# Mutations in a nanobody against an RNA-binding S4 domain-containing protein

The target is an RNA-binding S4 domain-containing protein from Alphaproteobacteria.

Target sequence: MPETPTEGLRLDKWLWRARFFKTRGLAAKTAEKGFRLNGERSRKTHALVRPGDVLTFRQGAEVRVVRVRALGTRRGPAPEAATLFEDLDPPTAGAGR

Starting nanobody: EVQLVESGGGLVQAGGSLRLSCAASGFTVSTRIMYWYRQAPGKEREWVAAILRSGRTLYADSVKGRFTISRDNSKNTVYLQMNSLKPEDTAVYYCNVPDAESGDLLDEYWGQGTQVTVSS

Computed backbone of the complex, before any changes:
């Protein structure tokens, strides 16, 4: 299964694959509350993300800043999902929780 | 009440330097992601730099290597050091912080801006 960076993946699907949200619906609703893609402010849940992009988005009470490493091929287990991104501003109080 | 006040803009020759300041009140700058944006005449407001809560910094490609965002927590102030200025950097520069209490990440505070003009 080829993952092609040039095609991109919808923001809501990528957030779900990376396990930031349990469902694509939650990811979409949260993205509609605003996010930043490479600094650009947006509410478009269908925006395409690609490896190298930087995302800023709200996850619950936390604001997350992550770099997309890969698009993935499925919503896999947590260790696989963690390979899809680099956490640029990890919550220090939430480590290990 | 959150307030952001930018200062330090002015007229400078190409190749020169300026340091912008964003004095913040109503919150502690080290607890928030802080941004600089700019808007040139006739253009959309564009992102310039960010400083994350950890202190990690991010830059737009157009300013990498020339601009440095920093903060001084004792003065509750964020800075933008701008070196090797080009006429293309001419813009009003804005400080920005998202509202910590809002569920809407684009519910945010802006300063009034400070004009930077780079002459050739």
């Amino acid at each position: 299964m080829p993952e092609t960076p040039t095609e991109g993946l919808r923001l809501d699907k990528w957030l779900w694959r990376a396990r930031f949200f349990k469902t694509r619906g939650l990811a979409a609703k949260t993205a509609e509350k605003g996010f930043r893609l490479n600094g650009e402010r947006s509410r478009k849940t269908h925006a395409l993300v690609r490896p190298g992009d930087v995302l800023t988005f709200r996850q619950g009470a936390e604001v997350r800043v992550v770099r997309v490493r890969a698009l993935g091929t499925r919503r896999g287990p947590a260790p696989e999902a963690a390979t899809l991104f680099e956490d640029l501003d990890p919550p220090t109080a939430g480590a290990g929780r | 009440e959150v307030q952001l006040v930018e200062s330090g803009g002015g007229l400078v020759q190409a190749g020169g330097s300026l340091r912008l300041s964003c004095a913040a009140s109503g919150f502690t700058v080290s607890t928030r992601i802080m941004y600089w944006y700019r808007q040139a005449p006739g253009k959309e407001r564009e992102w310039v730099a960010a400083i994350l809560r950890s202190g990690r910094t991010l830059y737009a490609d157009s300013v990498k290597g020339r601009f440095t965002i920093s903060r001084d927590n004792s003065k509750n102030t964020v800075y933008l050091q701008m070196n090797s200025l080009k006429p293309e950097d001419t813009a009003v520069y804005y400080c920005n912080v998202p509202d910590a209490e809002s569920g809407d990440l684009l519910d945010e505070y802006w300063g009034q801006g400070t004009q930077v003009t780079v002459s050739s």

Structures and binding effects alike were computed, the effects being read from modelled complexes and their interface scores, and nothing was measured. Residues are numbered sequentially along each chain, not by an antibody scheme.

## Isoleucine in place of Leu106

Leu106 lies in the nanobody's third CDR loop (CDR3), where it packed against the target's Gly34, Arg41, Ser42 and Arg43. The mutation kept a hydrophobic side chain of the same size but a different shape. The design ranked level with the starting nanobody, which remained the working design. Ile106 touched only Gly34 and Arg43 of the target, so the narrower contact carried no visible predicted cost.

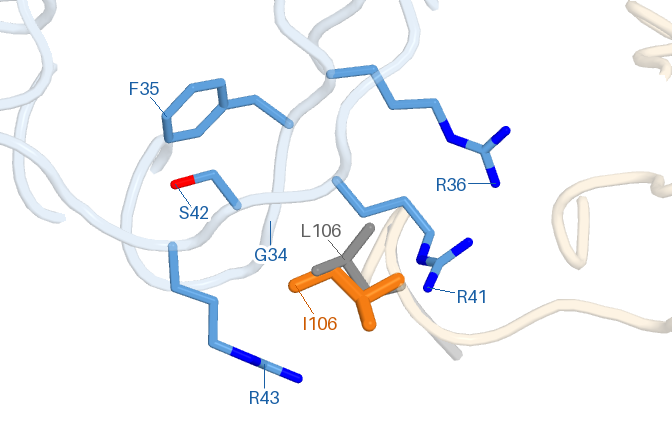
Leucine 106 replaced by isoleucine, with the old side chain in gray, the new one in orange and target residues, including Gly34, Arg41 and Arg43, in blue. Throughout, dashed lines are the polar contacts of just the one model drawn; only those that persist from model to model count as bonds in the text.

## Isoleucine in place of Leu105

The neighbouring CDR3 residue, Leu105, packed on the target's Gly34, Thr56, Phe57 and Val63, and its backbone hydrogen-bonded to the backbone of Lys33. This mutation left predicted binding essentially unchanged, and the working design stayed as it was. Ile105 kept all the packing and added Phe35, but the backbone hydrogen bond was no longer seen. Retained hydrophobic contact probably explains the small effect.

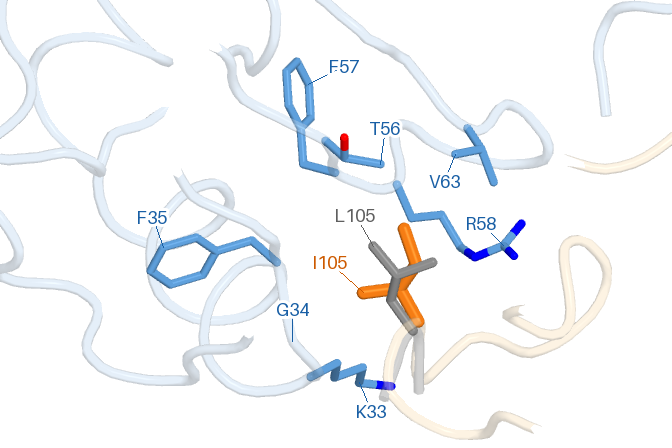
Isoleucine in place of Leu105, drawn with target residues Lys33, Gly34, Phe35, Thr56, Phe57, Arg58 and Val63.

## Aspartate in place of Ser102

Ser102, also in CDR3, met the target through its backbone, which hydrogen-bonded to Arg58. The mutation added a negative charge near a basic residue. There was no meaningful shift in rank, and the design was not carried forward. The backbone bond to Arg58 survived, but the new carboxylate made no salt bridge, which may be why the charge brought no predicted gain.

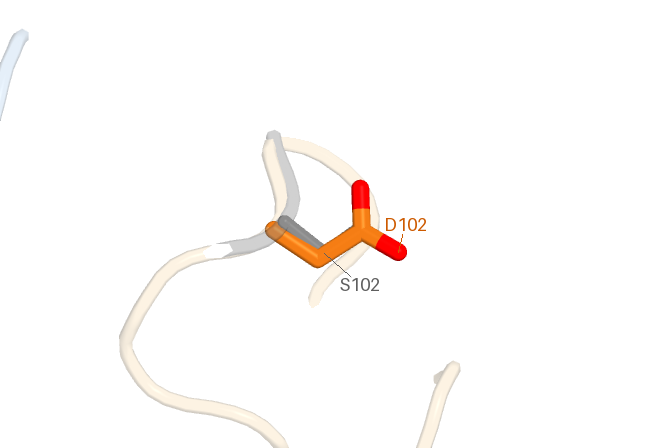
Aspartate in place of Ser102, with no target residue close enough to be drawn.

## Glutamate in place of Ser102

The same serine was next exchanged for glutamate, which carries the same charge on a longer side chain. Again the design ranked about even with the working design, which was retained. Glu102 had no lasting contact with the target, while the backbone of neighbouring Gly103 took up a hydrogen bond to Arg58. That substitution may have offset the lost contact.

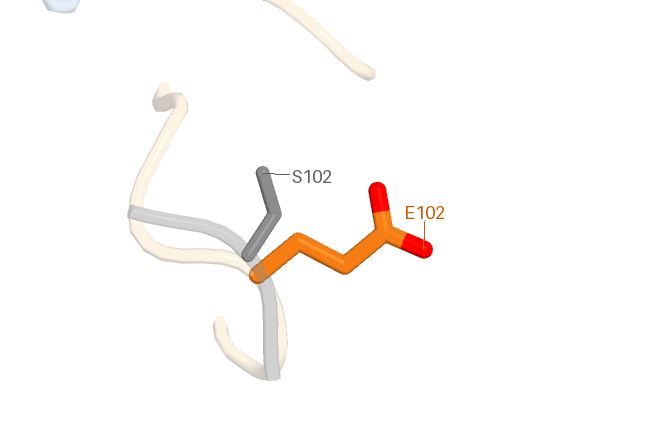
Glutamate in place of Ser102, with no target residue close enough to be drawn.

## Phenylalanine in place of Leu106

This mutation put a larger, aromatic side chain where Leu106 packed on the target's Gly34, Arg41, Ser42 and Arg43. Predicted binding was much the same, so the leucine stayed. Phe106 kept those four contacts and added Phe35 and Arg36, and the binder's Tyr35 gained a hydrogen bond to Arg36. Leu105, however, shifted its packing from Phe57 to Phe35. The contacts do not show why the broader surface failed to help.

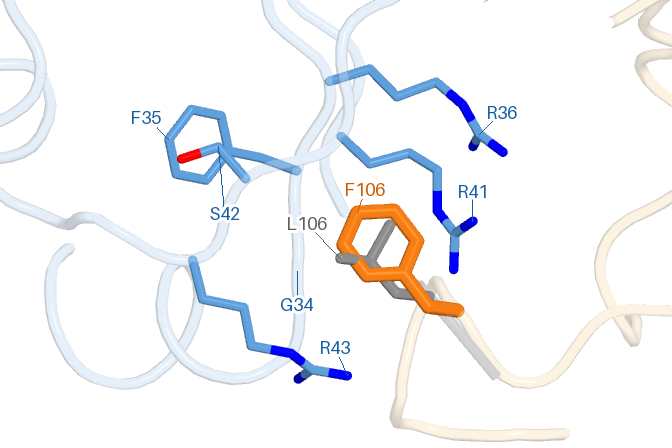
Phenylalanine in place of Leu106, drawn with target residues Gly34, Phe35, Arg36, Arg41, Ser42 and Arg43.

## Valine in place of Arg53

Arg53, in the second CDR loop (CDR2), formed a salt bridge with the target's Asp89 and packed on it. Its side chain also hydrogen-bonded to the backbone of Val63, and its own backbone to Asp89. Valine can supply neither the charge nor the side-chain hydrogen bond. Even so, the design was predicted to bind about as well as before, and the working design kept its arginine. Only the backbone bond to Asp89 remained, and the contacts do not explain why so large a loss had so little effect.

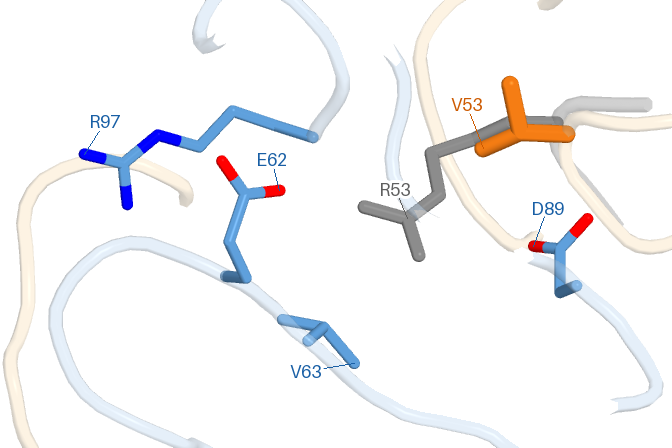
Valine in place of Arg53, drawn with target residues Glu62, Val63, Asp89 and Arg97.

## Threonine in place of Leu52

Leu52 of CDR2 packed on the target's Val65, Leu88 and Asp89. Threonine is smaller and more polar. The outcome was close to neutral, and the mutation was not kept. Thr52 still packed on Val65 and Asp89 but lost Leu88. Arg53 gained a hydrogen bond to the backbone of Asp89, and the backbone of Asp99 gained one to Arg58, which may have made up for the lost hydrophobic contact.

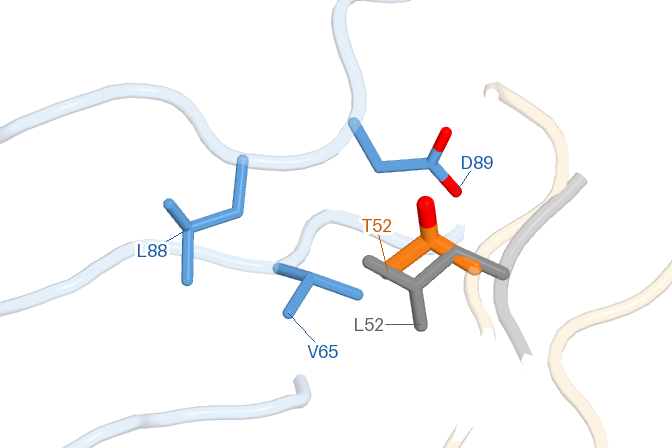
Threonine in place of Leu52, drawn with target residues Val65, Leu88 and Asp89.

## Lysine in place of Tyr35

Tyr35, in the first CDR loop (CDR1), packed its aromatic ring on the target's Arg36. Lysine replaces that ring with a flexible, positively charged chain. The design ranked far worse, a large predicted loss, and was dropped. The model gave no reliable placement of the complex, so the new contacts cannot be read. A plausible cause is the loss of the ring combined with a positive charge facing Arg36.

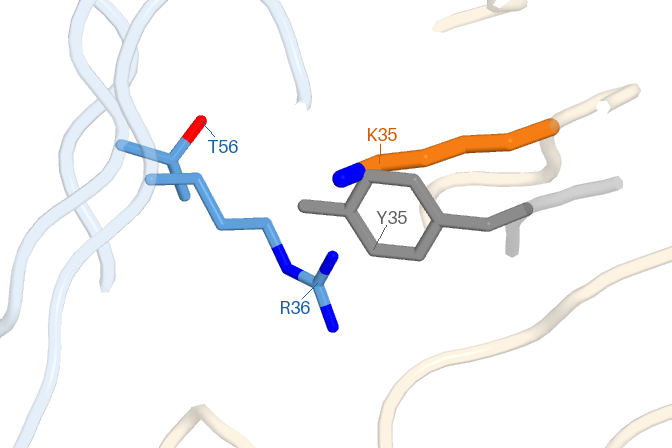
Lysine in place of Tyr35, drawn with target residues Arg36 and Thr56.

## Lysine in place of Leu58

Leu58, at the far end of CDR2, packed on the target's Leu88. This mutation exchanged a hydrophobic side chain for a charged one. It was predicted to weaken binding, and the working design kept Leu58. Lys58 no longer packed on Leu88 and sat near Arg67, a like charge. Tyr35 and Arg53 each gained a hydrogen bond, but these did not rescue the design. Lost packing and charge repulsion together probably account for the drop.

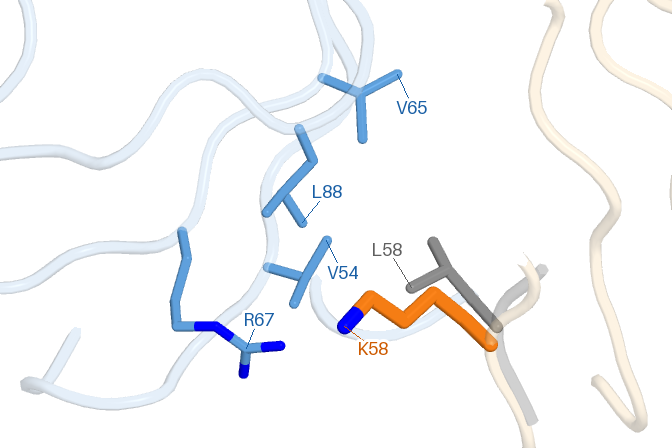
Lysine in place of Leu58, drawn with target residues Val54, Val65, Arg67 and Leu88.

## Serine in place of Gly103

Gly103 in CDR3 made only marginal contact with the target's Lys33 and Arg58. Serine adds a small polar side chain. The design ranked better, and serine at 103 was carried into the working design. Yet Ser103 touched the same two residues just as lightly, and the only other change was the binder's Arg56 coming near Arg67, which should not help. The contacts leave the gain unexplained.

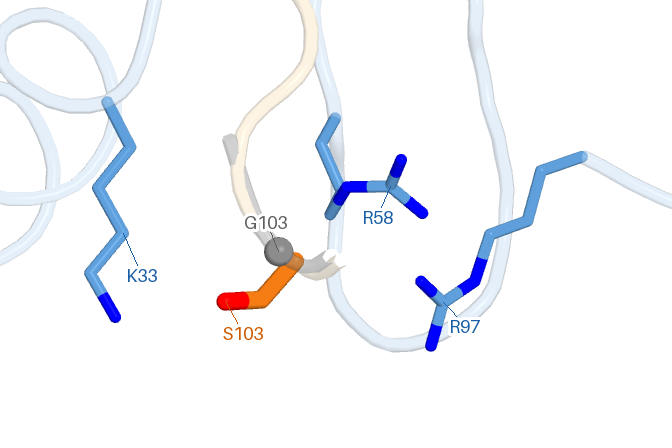
Serine in place of Gly103, drawn with target residues Lys33, Arg58 and Arg97.

## Asparagine in place of Ser54

Ser54 of CDR2 hydrogen-bonded to the target's Asp89 through both its backbone and its side chain. Asparagine is also polar, but longer. This mutation was predicted to strengthen binding and joined the working design. Asn54 kept the backbone bond to Asp89, packed on that residue, and reached the backbone of Leu88 with a side-chain hydrogen bond. The longer amide side chain probably suits this loop of the target better.

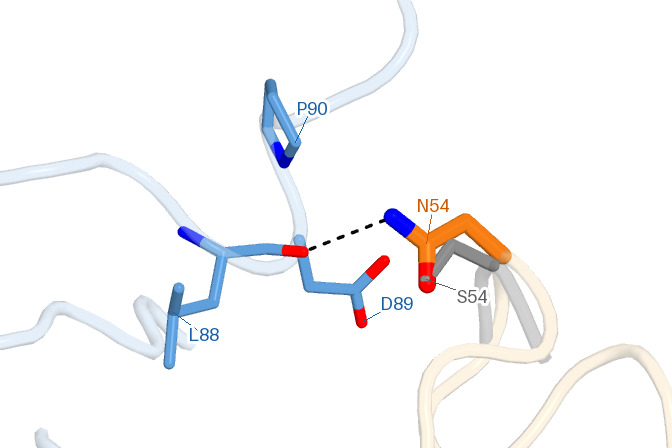
Asparagine in place of Ser54, drawn with target residues Leu88, Asp89 and Pro90.

## Aspartate in place of Pro98, aspartate in place of Ser103 and proline in place of Leu105

Three CDR3 mutations were made together. Pro98 grazed the target's Arg36, and Ser103 lightly met Lys33 and Arg58. Leu105 packed on Gly34, Thr56, Phe57 and Val63 and held the backbone bond to Lys33. The combination ranked worse and was rejected. Asp98 did form a salt bridge with Arg36 and Arg41, but Pro105 lost the backbone bond and its packing on Thr56, Phe57 and Val63. That lost hydrophobic contact may have outweighed the new charge pairing, though the three effects cannot be separated.

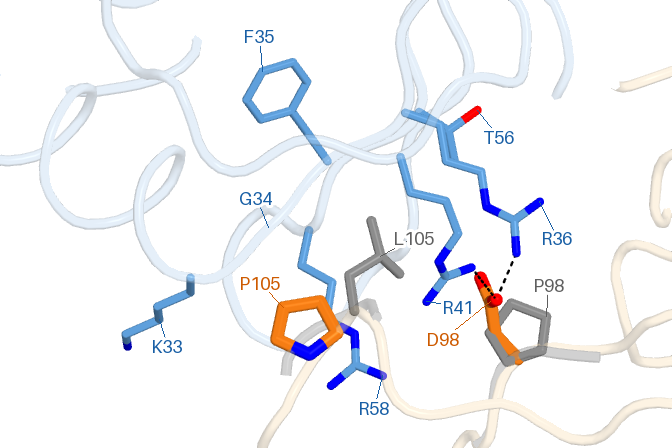
Proline in place of Leu105 and aspartate in place of Pro98, drawn with target residues including Lys33, Gly34, Arg36, Arg41 and Arg58.

## Isoleucine in place of Pro98, asparagine in place of Asp99 and aspartate in place of Glu108

This design also changed three CDR3 residues. Pro98 and Asp99 made slight contact with the target's Arg36 and Arg58 respectively, while Glu108 formed a salt bridge with Arg36 and Arg41 and packed on Arg41. Together the mutations were predicted to stabilize the complex, and all three entered the working design. Ile98 now packed on Arg36, Asn99 still only brushed Arg58, and the shorter Asp108 preserved the salt bridge. Added hydrophobic contact at 98 may have contributed, but no single mutation can be credited.

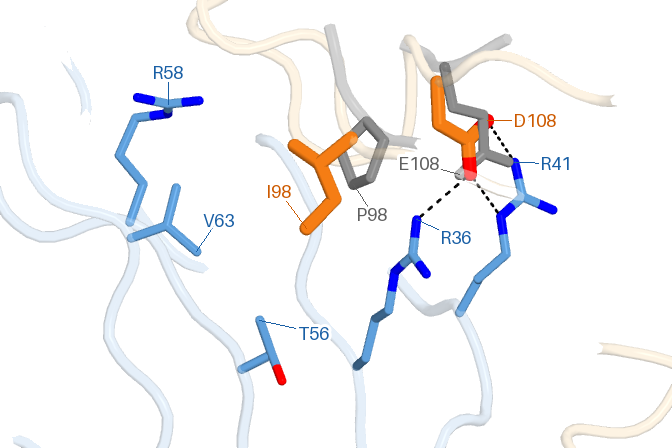
Aspartate in place of Glu108 and isoleucine in place of Pro98, drawn with target residues Arg36, Arg41, Thr56, Arg58 and Val63.

## Histidine in place of Tyr35

Tyr35 still packed on the target's Arg36. Histidine keeps an aromatic ring, though a smaller and more polar one. The design came out on a par with the working design, which was left unaltered. His35 packed on Arg36 and hydrogen-bonded to it, while Leu105 lost its packing on Arg58. Keeping an aromatic ring against Arg36 probably preserved the predicted binding.

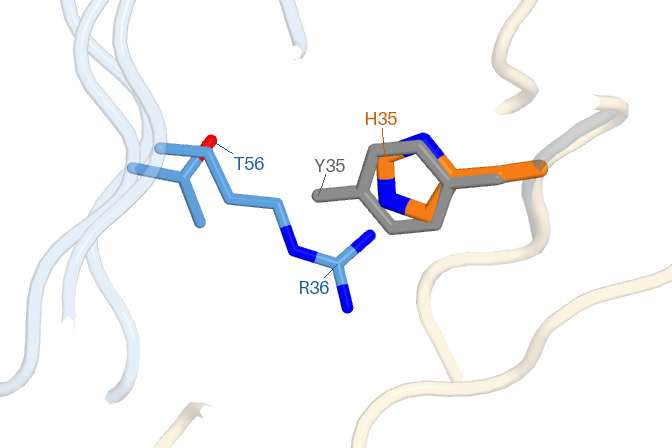
Histidine in place of Tyr35, drawn with target residues Arg36 and Thr56.

## Arginine in place of Leu58

Leu58 still packed on the target's Leu88. Arginine brings a positive charge, as lysine did, on a longer side chain. Here the ranking barely moved, and leucine was retained. Arg58 of the binder packed on Val54 as well as Leu88, and the binder's Ile98 gained contact with Val63. Preserved packing on Leu88 probably explains why this charge was tolerated where lysine was not.

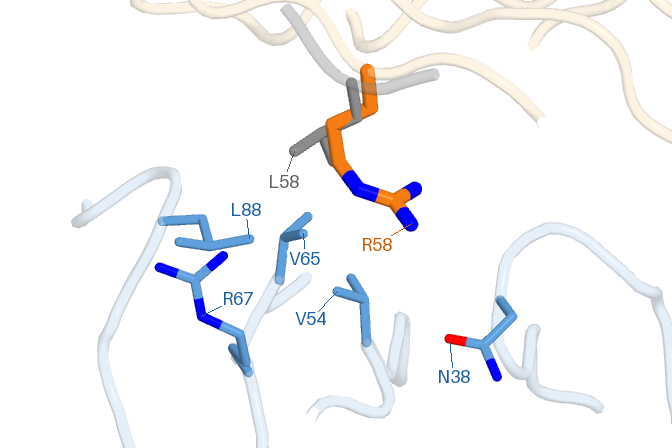
Arginine in place of the binder's Leu58, drawn with target residues Asn38, Val54, Val65, Arg67 and Leu88.

## Valine in place of Leu52, alanine in place of Ser102 and isoleucine in place of Leu106

These mutations spanned two loops. Leu52 packed on the target's Val65, Leu88 and Asp89. Ser102 offered its backbone bond to Arg58, and Leu106 packed on Gly34, Arg41, Ser42 and Arg43 with a backbone bond to Arg41. The combined design was predicted to bind less well and was not adopted. Val52 lost Leu88, Ile106 lost Gly34 and Ser42, and Asn54 no longer packed on Asp89, whereas Ala102 kept its backbone bond. Reduced packing is a likely cause, but the share of each mutation is unknown.

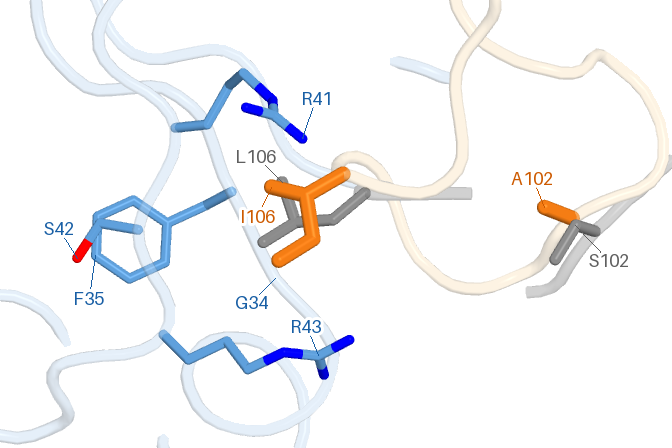
Isoleucine in place of Leu106 and alanine in place of Ser102, drawn with target residues Gly34, Phe35, Arg41, Ser42 and Arg43.

## Phenylalanine in place of Tyr35

This mutation removed only the hydroxyl group of Tyr35, whose listed contact was packing on the target's Arg36. The design matched the working design in rank, and tyrosine was kept. Phe35 packed on Arg36 as before, and the binder's Ile33 gained contact with Val63. The hydroxyl therefore seems to matter little in the model.

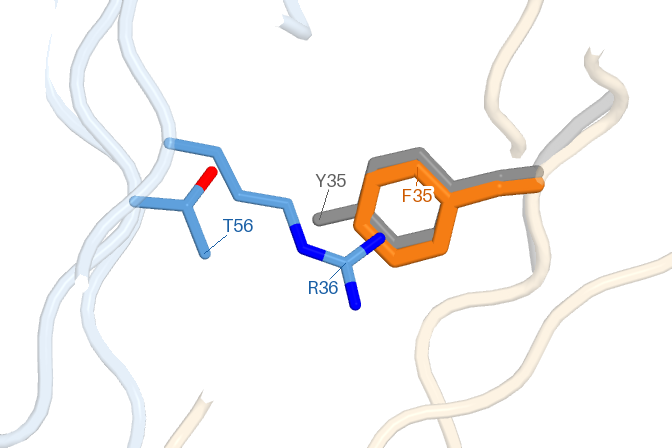
Phenylalanine in place of Tyr35, drawn with target residues Arg36 and Thr56.

## The best design

The best design carries Asn54, Ile98, Asn99, Ser103 and Asp108, and ranked far better than the starting nanobody.

Best nanobody: EVQLVESGGGLVQAGGSLRLSCAASGFTVSTRIMYWYRQAPGKEREWVAAILRNGRTLYADSVKGRFTISRDNSKNTVYLQMNSLKPEDTAVYYCNVINAESSDLLDDYWGQGTQVTVSS

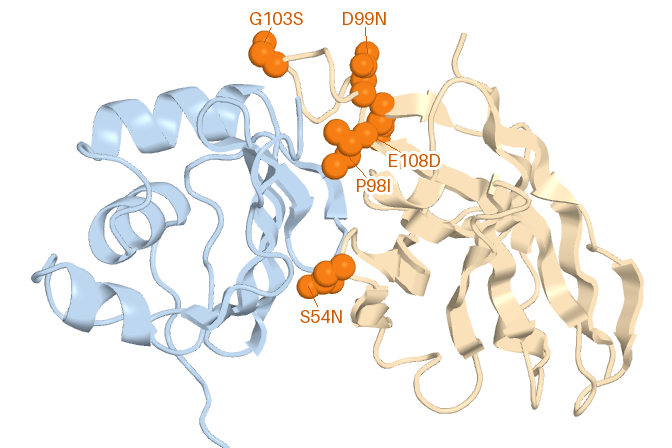
The whole complex, with the target in pale blue, the nanobody in pale orange and side chains that differ from the start as orange spheres.

## What this target wants from a binder

The predictions favor an aromatic residue at binder position 35, against the target's Arg36: tyrosine, phenylalanine and histidine were equivalent, while lysine was far worse. Position 58 needs a side chain that packs on Leu88. Leucine and arginine both did so, and lysine did not.

Positions 105 and 106 form the hydrophobic part of CDR3. Leucine and isoleucine were interchangeable at either when changed alone, and phenylalanine was tolerated at 106. Proline at 105 is best avoided, although it was tried only within a losing combination. At 54, a polar side chain long enough to reach the backbone of Leu88 is favored, as in asparagine. Serine is preferred over glycine at 103, for reasons the contacts do not reveal.

The target's Arg36 and Arg41 suit an acidic partner at 108, where both glutamate and aspartate formed the salt bridge. Isoleucine at 98 and asparagine at 99 are favored only as part of the set that included Asp108. An acid at 98 also paired with these arginines, but in a combination that ranked worse.

Other positions were more forgiving. Valine at 53, threonine at 52 and either acid at 102 changed little, so a visible contact was not always a valuable one. Several small losses of packing made together, as with the changes at 52, 102 and 106, are a greater predicted risk.